Antibody Fv variants against a Streptomyces ricin B lectin domain-containing protein

Target sequence: MSNGVLSTYAATGSYVMVNYYRASGGSLTARLGHERNGTNSWWAYENMSTVPRHYSQQRSLTASCSVIIGKLYTSSGATYATPPVDPC

Starting Fv sequence: VH: QVQLVQSGAEVKKPGASVKVSCKGSGYTSNIFIIHWVRQAPGQRLEWIGEIFPILGVPKYNQKFKGRVTLTVDISASTAYMELSSLRSEDTAVYYCAREDFGLGPGYALDIWGQGTLVTVSS VL: DVVMTQSPLSLPVTPGEPASISCRSSQSLVDSNGNNYLNWYLQKPGQSPQLLIYGASNRASGVPDRFSGSGSGTDFTLKISRVEAEDVGVYYCMQAYHDTPTFGQGTKVEIK

Here is the predicted structure of the unmutated complex.
């Protein structure tokens, strides 16, 4: 997406962090999330209208070496994804 | 090893401008944000602004908007802070610092430059 | 701007004893997912600031485990379980949730 950079950090398959640095744009309500083994998991919606700004969420996961995809989902229904990350 | 190396001390007259450089590494290959923070003698730290080197997008403390310009030269791995219309109260040590996305939310500034003293005197 | 208030502003300590520094924010620093946007820095005499604690409670790399952070929302605490001579300097809290990051006044820790 041209408004910013979405990135995923994962370590040892038991931890994930999804980052979105939003550089420009108007009002936005969106949530960060991740996918592993075809299952999406989402954090709460946030007001991401303030720009520029670093938005970030993190959590512990059940340990796995499956790839993790970071995601951004907007209230208008658009989904954006990072390249897959090998946590191991 | 990641380091931020700043340009040397400056002595300026009121009304002049100063440009401080902050040389680092990985401006094209790593996701991080360069922040600028100053400290007047005996005072608390004061945030000036930030720039995201990959996008070149600055954000400014409104207190300094109109007098500060943040830029980056990606090929030289160097960030710059220029402060214009200098006043005696701008005398301070100016720091650059890195926010690494790997530390998550909250602008954790994990690497700091050595500081650049800017003295504004007539 | 969000006002960050530290207490005490001066903290003389005896080596080996615990120390505690309070930081209070004029606005909540916790988001809807429970993240607290509060960092702690130490500035040793003549040095640049160094990150101690991020996200209210996470120790930065290389920070000894005698340092711990706690709190949520508007009230935060930095504790040193046993103060050592190398711990002298000025401690700053910093909020990063609201648009302009702001720092506390600083707490000067020194050996009495």
């Amino acid at each position: 997406m041209s408004n910013g950079v979405l990135s995923t950090y994962a370590a040892t398959g038991s931890y994930v962090m999804v980052n979105y640095y939003r550089a420009s744009g108007g009002s936005l309500t969106a949530r960060l999330g991740h996918e592993r083994n075809g299952t999406n998991s989402w954090w709460a919606y946030e007001n991401m209208s303030t720009v520029p700004r670093h938005y970030s969420q993190q959590r512990s996961l059940t340990a796995s070496c499956s790839v993790i995809i970071g995601k951004l989902y907007t209230s208008s229904g658009a989904t954006y994804a990072t390249p897959p990350v090998d946590p191991c | 090893q990641v380091q931020l190396v700043q340009s040397g001390a400056e002595v300026k007259k009121p009304g002049a401008s100063v440009k401080v450089s902050c040389k680092g590494s990985g401006y094209t290959s790593n996701i991080f944000i360069i922040h600028w923070v100053r400290q007047a003698p005996g005072q608390r730290l004061e945030w000036i602004g930030e720039i995201f080197p990959i996008l070149g997008v600055p954000k400014y403390n409104q207190k300094f908007k109109g007098r500060v310009t943040l830029t980056v030269d990606i090929s030289a791995s160097t960030a710059y802070m220029e402060l214009s219309s200098l006043r005696s109260e701008d005398t301070a040590v100016y720091y650059c610092a890195r926010e690494d996305f790997g530390l998550g939310p909250g602008y954790a500034l994990d690497i700091w430059g050595q500081g650049t003293l800017v003295t504004v005197s007539s | 701007d969000v006002v960050m208030t530290q207490s005490p502003l001066s903290l003389p300590v005896t080596p080996g004893e615990p120390a505690s520094i309070s930081c209070r924010s004029s606005q909540s620093l916790v988001d809807s997912n429970g993240n607290n946007y509060l960092n702690w820095y130490l500035q040793k005499p003549g040095q640049s600031p160094q990150l101690l604690i991020y996200g209210a409670s996470n120790r930065a790399s290389g920070v000894p485990d005698r340092f711990s952070g706690s709190g949520s929302g508007t009230d935060f605490t930095l504790k040193i379980s046993r103060v050592e001579a190398e711990d002298v300097g000025v401690y700053y809290c910093m909020q990063a949730y609201h648009d302009t990051p702001t720092f506390g006044q600083g707490t000067k820790v020194e050996i009495k």

The target was a ricin B lectin domain-containing protein from Streptomyces, possibly a single domain of it. The site spanned several strands and neighbouring loops. In the starting design, the heavy chain lay over a patch that included target Val5, Tyr21, Pro52 and His54, while the light chain reached Trp43, Ala44, Arg53 and Gln57.

Binder residues carry the prefix H: for the heavy chain or L: for the light chain, and residues without a prefix belong to the target. Numbering is sequential along each chain and follows no antibody scheme. None of these binders was made or tested; all structures and binding effects are predictions. Each candidate was built on the best design so far, the incumbent, and compared with it.

The predicted binding change for L:Y97W was negligible, and the starting design stayed the incumbent. L:Tyr97, in CDR-L3, hydrogen-bonded to target Arg53 through its own backbone, and tryptophan kept that bond. A main-chain contact can survive a change of side chain, which probably explains why the larger ring made little difference.

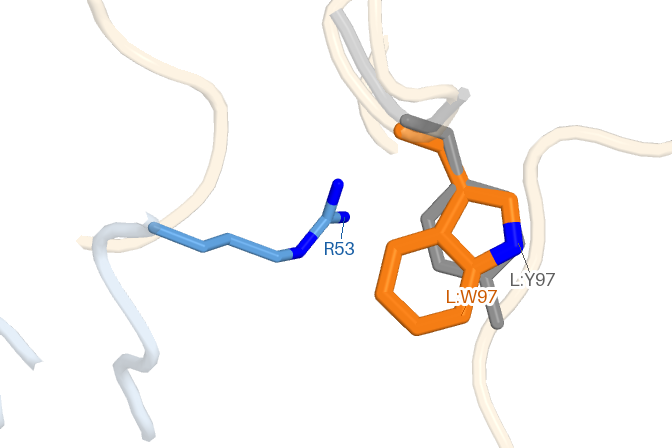
L:Y97W beside target Arg53, with the old side chain in gray, the new one in orange and the target in blue. Here and below, any dashes link polar atoms that lie close in one sampled model; some don't hold up in repeat predictions, and the text doesn't count them.

The L:Y37R variant's predicted affinity for the target decreased, so it was set aside. L:Tyr37, in CDR-L1, only grazed target Ser56, yet with arginine the complex could not be modelled reliably. So light a contact does not explain the loss. The ring may have supported the neighbouring loops in a way that a flexible, charged side chain could not.

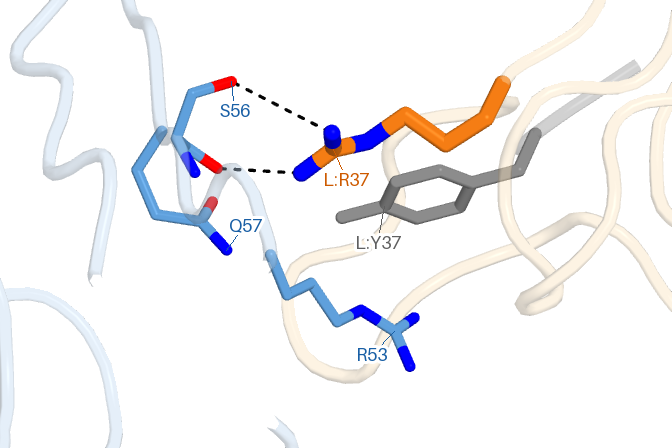
L:Y37R with target Arg53, Ser56 and Gln57.

The read on H:K59E was a large loss in predicted affinity. H:Lys59, in CDR-H2, rested against target Pro52 and hydrogen-bonded to its backbone, despite lying near the positive charge of Arg53. Glutamate might have seemed a better neighbour for that arginine, but it cannot donate a hydrogen bond to a backbone carbonyl. No dependable binding arrangement emerged, and lysine was kept.

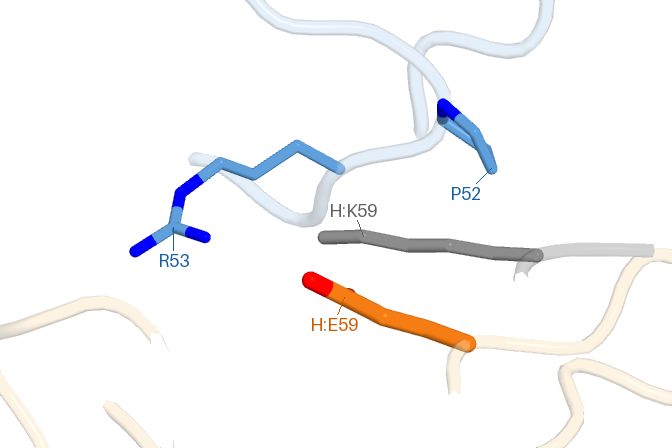
H:K59E with target Pro52 and Arg53.

Computed affinity after H:Y107H stood above that of the incumbent. H:Tyr107, in CDR-H3, had only brushed target Arg53 and His54. Histidine packed against His54 and hydrogen-bonded to its backbone, and nearby H:Pro105 gained contact with Gln58. The smaller ring probably placed a nitrogen where the tyrosine had no suitable polar group. This candidate became the incumbent.

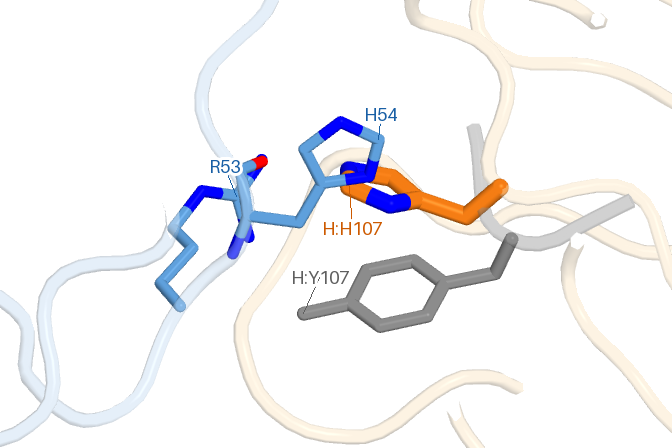
H:Y107H with target Arg53 and His54.

With H:E99D swapped in, the Fv ended up a weaker binder in the model, and the mutation was dropped. H:Glu99, in CDR-H3, hydrogen-bonded to target His54, whereas aspartate held no lasting contact. The backbone bond from H:Phe101 to Asn19, the packing of H:Pro105 on Gln58 and the bond from H:His107 to the His54 backbone also went. The same charge on a side chain one carbon shorter appeared to unsettle much of the loop.

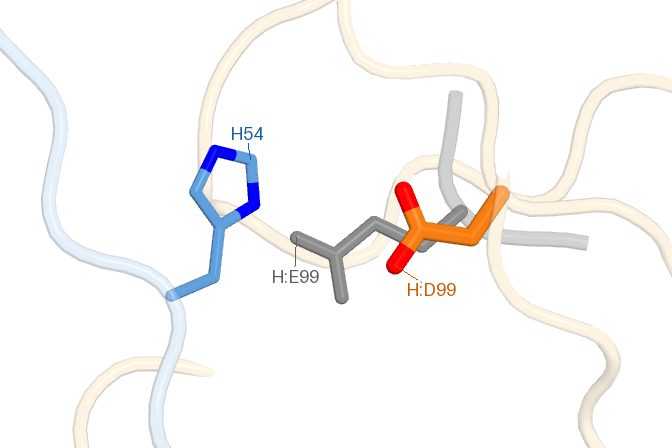
H:E99D with target His54.

The predicted binding change for H:K59I was a large decrease. Isoleucine removed the positive charge near target Arg53, but also the amine that had bonded to the Pro52 backbone, and the Fv could not be placed with confidence. Since acidic and hydrophobic replacements both fared badly, the reach and hydrogen bond of H:Lys59 probably outweighed any repulsion. The incumbent stayed.

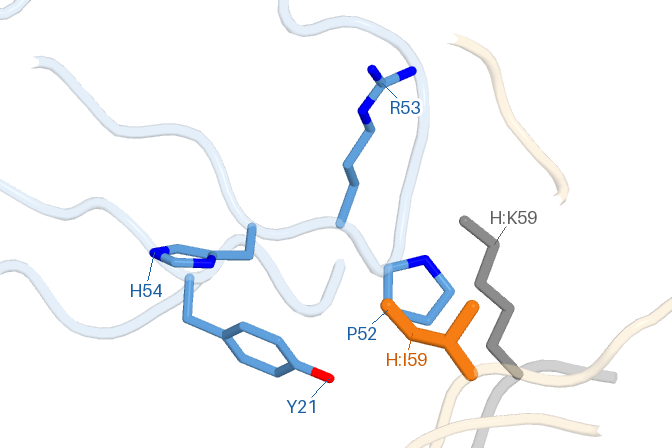
H:K59I with target Tyr21, Pro52, Arg53 and His54.

The H:L55S variant's modelled affinity decreased sharply. H:Leu55, in CDR-H2, lay against target Gly4 and Val5, a small nonpolar surface well suited to leucine. Serine is short and polar and probably could not cover it. The candidate gave no trustworthy structure of the complex, and leucine was retained.

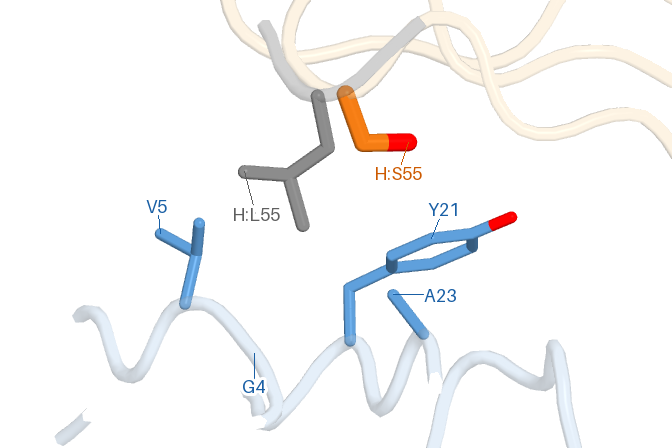
H:L55S with target Gly4, Val5, Tyr21 and Ala23.

For L:N33D, the prediction pointed to a large loss in affinity. L:Asn33, in CDR-L1, packed against target Trp43 and Gln57 and hydrogen-bonded to both Gln57 and the Ala44 backbone. Aspartate has nearly the same shape, but it adds a charge and lacks the amide's donor group, either of which could have spoiled that fit. Its binding geometry was left uncertain, and the mutation was not kept.

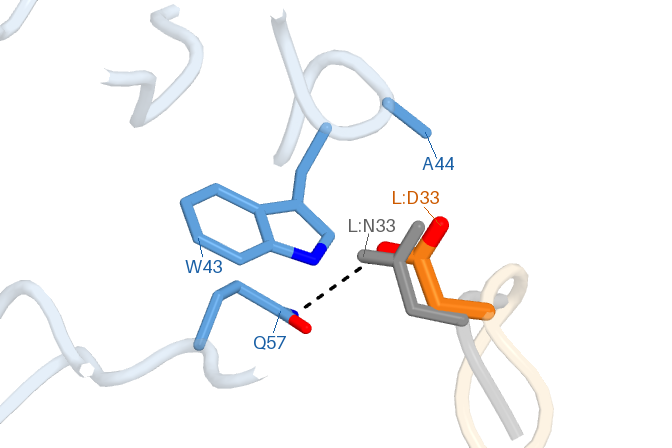
L:N33D with target Trp43, Ala44 and Gln57.

Predicted affinity after H:G104P stood higher than the incumbent's. H:Gly104, in CDR-H3, had made only glancing contact with target Met17, His54, Ser56 and Gln58. Proline settled against Met17, and its neighbour H:Pro105 gained packing on Gln57. The ring added nonpolar surface and may also have stiffened the loop in a useful shape. The mutation was carried forward alongside H:Y107H.

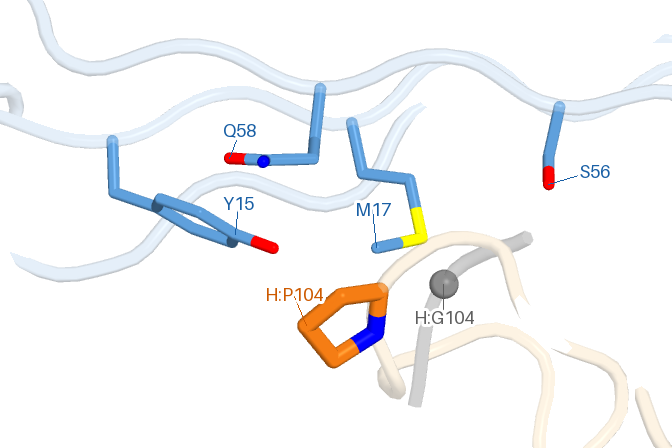
H:G104P with target Tyr15, Met17, Ser56 and Gln58.

With H:F52Y + H:E99G swapped in, the Fv was expected to bind about as well as the incumbent, which stayed in place. H:Phe52, in CDR-H2, had packed against target Val5 and Tyr21. Tyrosine instead lay against Pro52, Arg53 and His54 and hydrogen-bonded to the Pro52 backbone, while H:Lys59 lost its bond there. H:Gly99 offered nothing in place of the glutamate's bond to His54.

Elsewhere, H:Ile54 picked up packing on Val5 and Tyr21, and the H:Ile31 backbone bonded to Tyr21, as H:Ile33 left Tyr21 and H:Leu55 left Val5. Gains and losses seemed to balance across a rearranged interface, so neither mutation could be called harmless alone.

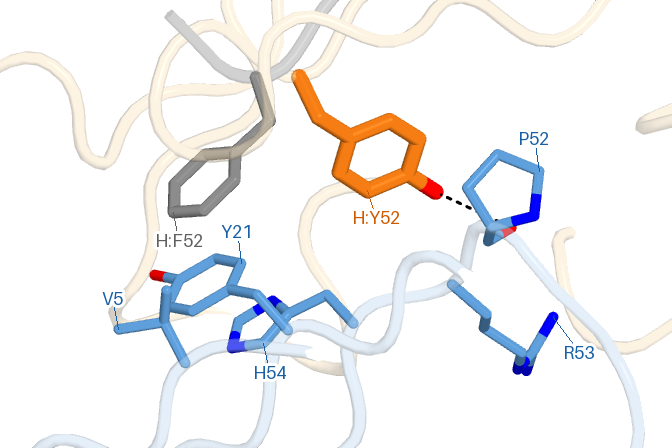
H:F52Y with target Val5, Tyr21, Pro52, Arg53 and His54.

The computed binding change for H:G102R was a decrease, and glycine was kept. H:Gly102, in CDR-H3, scarcely reached target Tyr9 and Met17. Arginine packed against Tyr9, but L:Asn33 lost its packing on Ala44. Making room for the long side chain may have shifted the Fv at a cost greater than the new contact was worth.

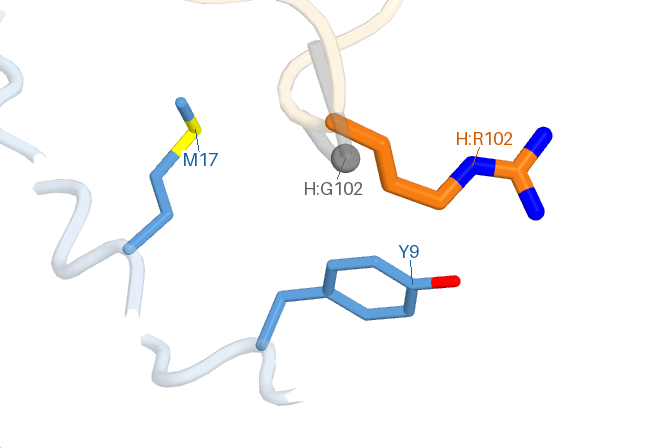
H:G102R with target Tyr9 and Met17.

The H:F101V variant's predicted affinity fell steeply. H:Phe101, in CDR-H3, sat against target Asn19, Tyr21 and His54, and its backbone hydrogen-bonded to Asn19. With valine there was no reliable model of the complex. A short, branched side chain probably could not span these strand residues as the flat ring did, and the incumbent was unchanged.

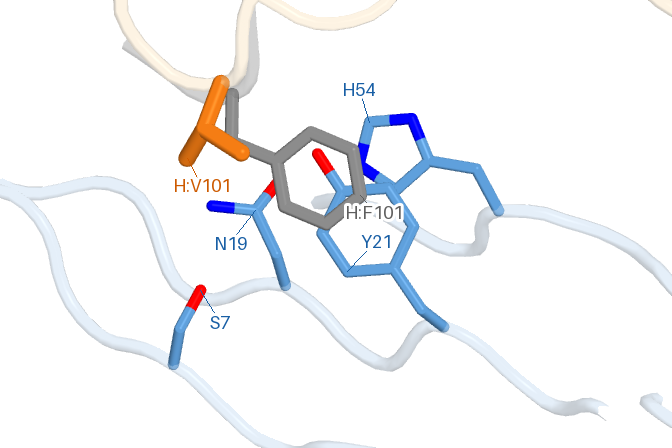
H:F101V with target Ser7, Asn19, Tyr21 and His54.

The read on H:E99D, tried again now that H:Pro104 was present, was a large loss in computed affinity. Aspartate again failed to hold target His54, and the H:Phe101 backbone again lost its bond to Asn19. This time H:Pro105 also came away from Ser56 and Gln57. A stiffer loop may have been less able to accommodate the shorter acid. Glutamate stayed.

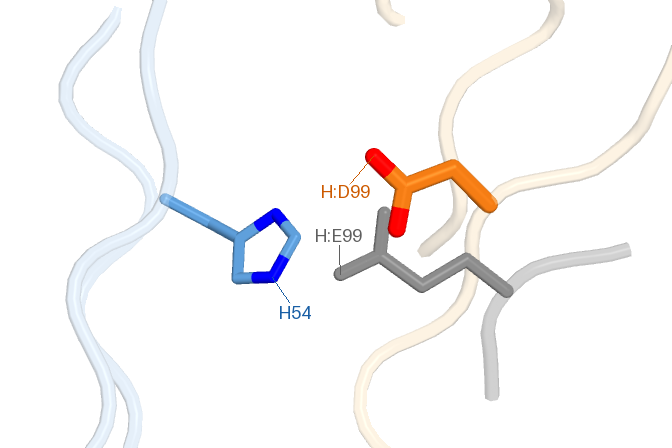
H:E99D with target His54.

Modelled affinity after H:I54T + L:N35H stood above that of the incumbent, and both mutations were carried forward. In CDR-H2, H:Thr54 only skimmed target Val5, as isoleucine had. In CDR-L1, L:Asn35 had hydrogen-bonded to Gln57, whereas histidine merely brushed Gln58.

Those local contacts did not explain the gain, but others had moved. H:Leu103 now packed against Tyr9 and Tyr15, and H:Glu50 recovered a hydrogen bond to Tyr21 seen in the starting design. Meanwhile H:Pro104 left Met17, and H:Pro105 left Ser56 and Gln57. CDR-H3 appeared to have settled differently, although this candidate alone could not show which mutation was responsible.

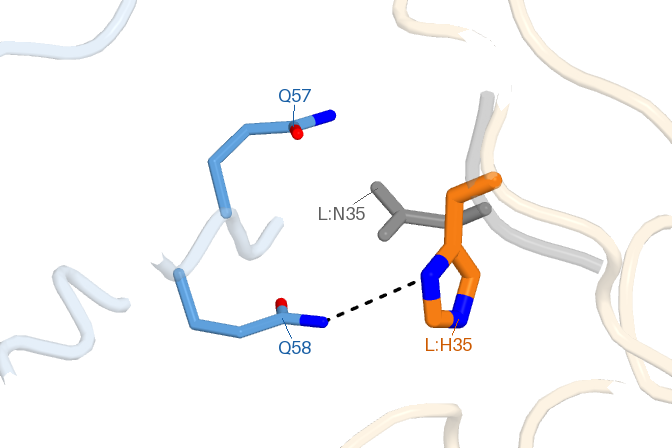
L:N35H with target Gln57 and Gln58.

With the reversion L:H35N swapped in, the Fv ended up a much weaker predicted binder. Asparagine restored the bond to target Gln57, H:Pro104 packed against Met17 and Gln58, and H:Pro105 returned to Ser56. However, H:Leu103 lost both tyrosines and H:Glu50 lost its bond to Tyr21. Because H:Thr54 remained, the comparison isolated the value of L:His35, which was kept. It probably acted indirectly, favoring the arrangement that brought the leucine onto the aromatic rings.

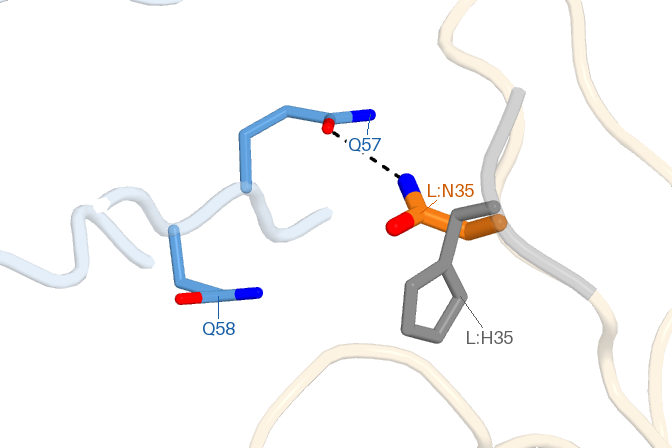
L:H35N with target Gln57 and Gln58.

The predicted binding change for H:F52M + H:L103M was a large decrease, and neither mutation was kept. H:Met52 still packed against target Val5 and Tyr21, but H:Met103, in CDR-H3, gave up Tyr9 and Tyr15 for a faint contact with Met17. H:His107 lost its bond to the His54 backbone and L:Asn33 its packing on Ala44. New contacts from H:Ile31 to Ser7 and from H:Leu55 to Tyr21 did not compensate. Losing the leucine's packing was a plausible cause, but the two mutations were never separated.

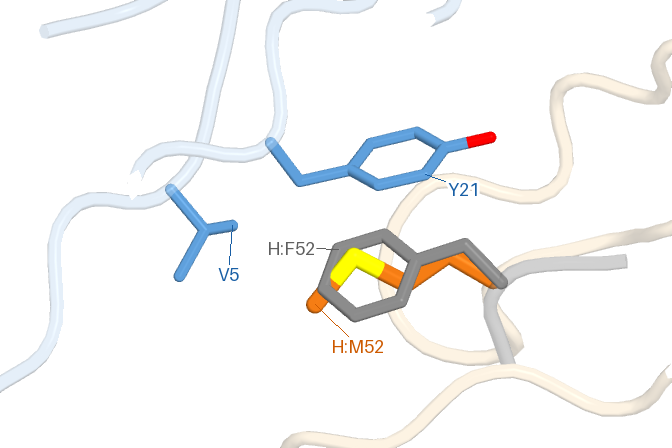
H:F52M with target Val5 and Tyr21.

The best design overall carried H:I54T + H:G104P + H:Y107H + L:N35H. It was predicted to bind far better than the starting design, and its interface was modelled with confidence.

Final Fv sequence: VH: QVQLVQSGAEVKKPGASVKVSCKGSGYTSNIFIIHWVRQAPGQRLEWIGEIFPTLGVPKYNQKFKGRVTLTVDISASTAYMELSSLRSEDTAVYYCAREDFGLPPGHALDIWGQGTLVTVSS VL: DVVMTQSPLSLPVTPGEPASISCRSSQSLVDSNGHNYLNWYLQKPGQSPQLLIYGASNRASGVPDRFSGSGSGTDFTLKISRVEAEDVGVYYCMQAYHDTPTFGQGTKVEIK

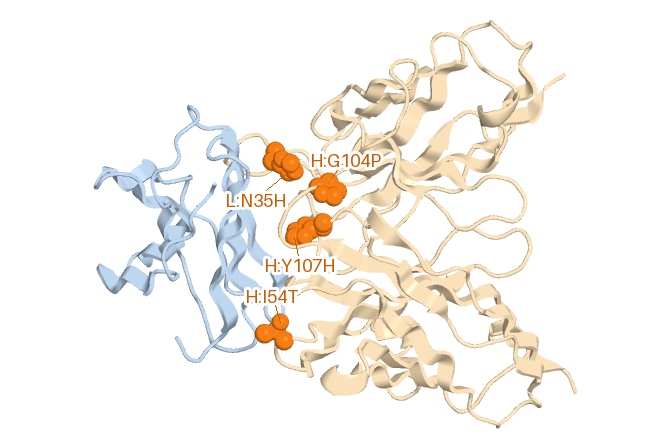
The whole final complex, with the target in pale blue, the binder in pale orange and the side chains that differ from the start as orange spheres.

Against this target, the predictions favored substantial nonpolar side chains over the exposed strands: an aromatic ring at H:Phe101 against Asn19, Tyr21 and His54, and a leucine at H:Leu55 against Val5. H:Phe52 on Val5 and Tyr21 and H:Leu103 on Tyr9 and Tyr15 extended that cover, although neither was varied alone. Around it, the predictions favored polar groups with suitable reach and bonding ability: H:Lys59 for the Pro52 backbone, H:Glu99 and H:His107 for His54, and the neutral amide of L:Asn33 for the Ala44 backbone. H:Pro104 and L:His35 were preferred too, probably in part for their influence on how CDR-H3 sat. H:Thr54 had no demonstrated benefit of its own, and L:Tyr97 tolerated another aromatic residue.

The predictions argued against shrinking H:Leu55 or H:Phe101, replacing H:Lys59 to relieve its apparent charge conflict, putting aspartate in place of H:Glu99 or L:Asn33, and introducing arginine at the lightly contacting H:Gly102 or L:Tyr37. They also disfavored restoring the hydrogen bond from L:Asn35 to Gln57, which came at the expense of heavy-chain contacts with the target's tyrosines.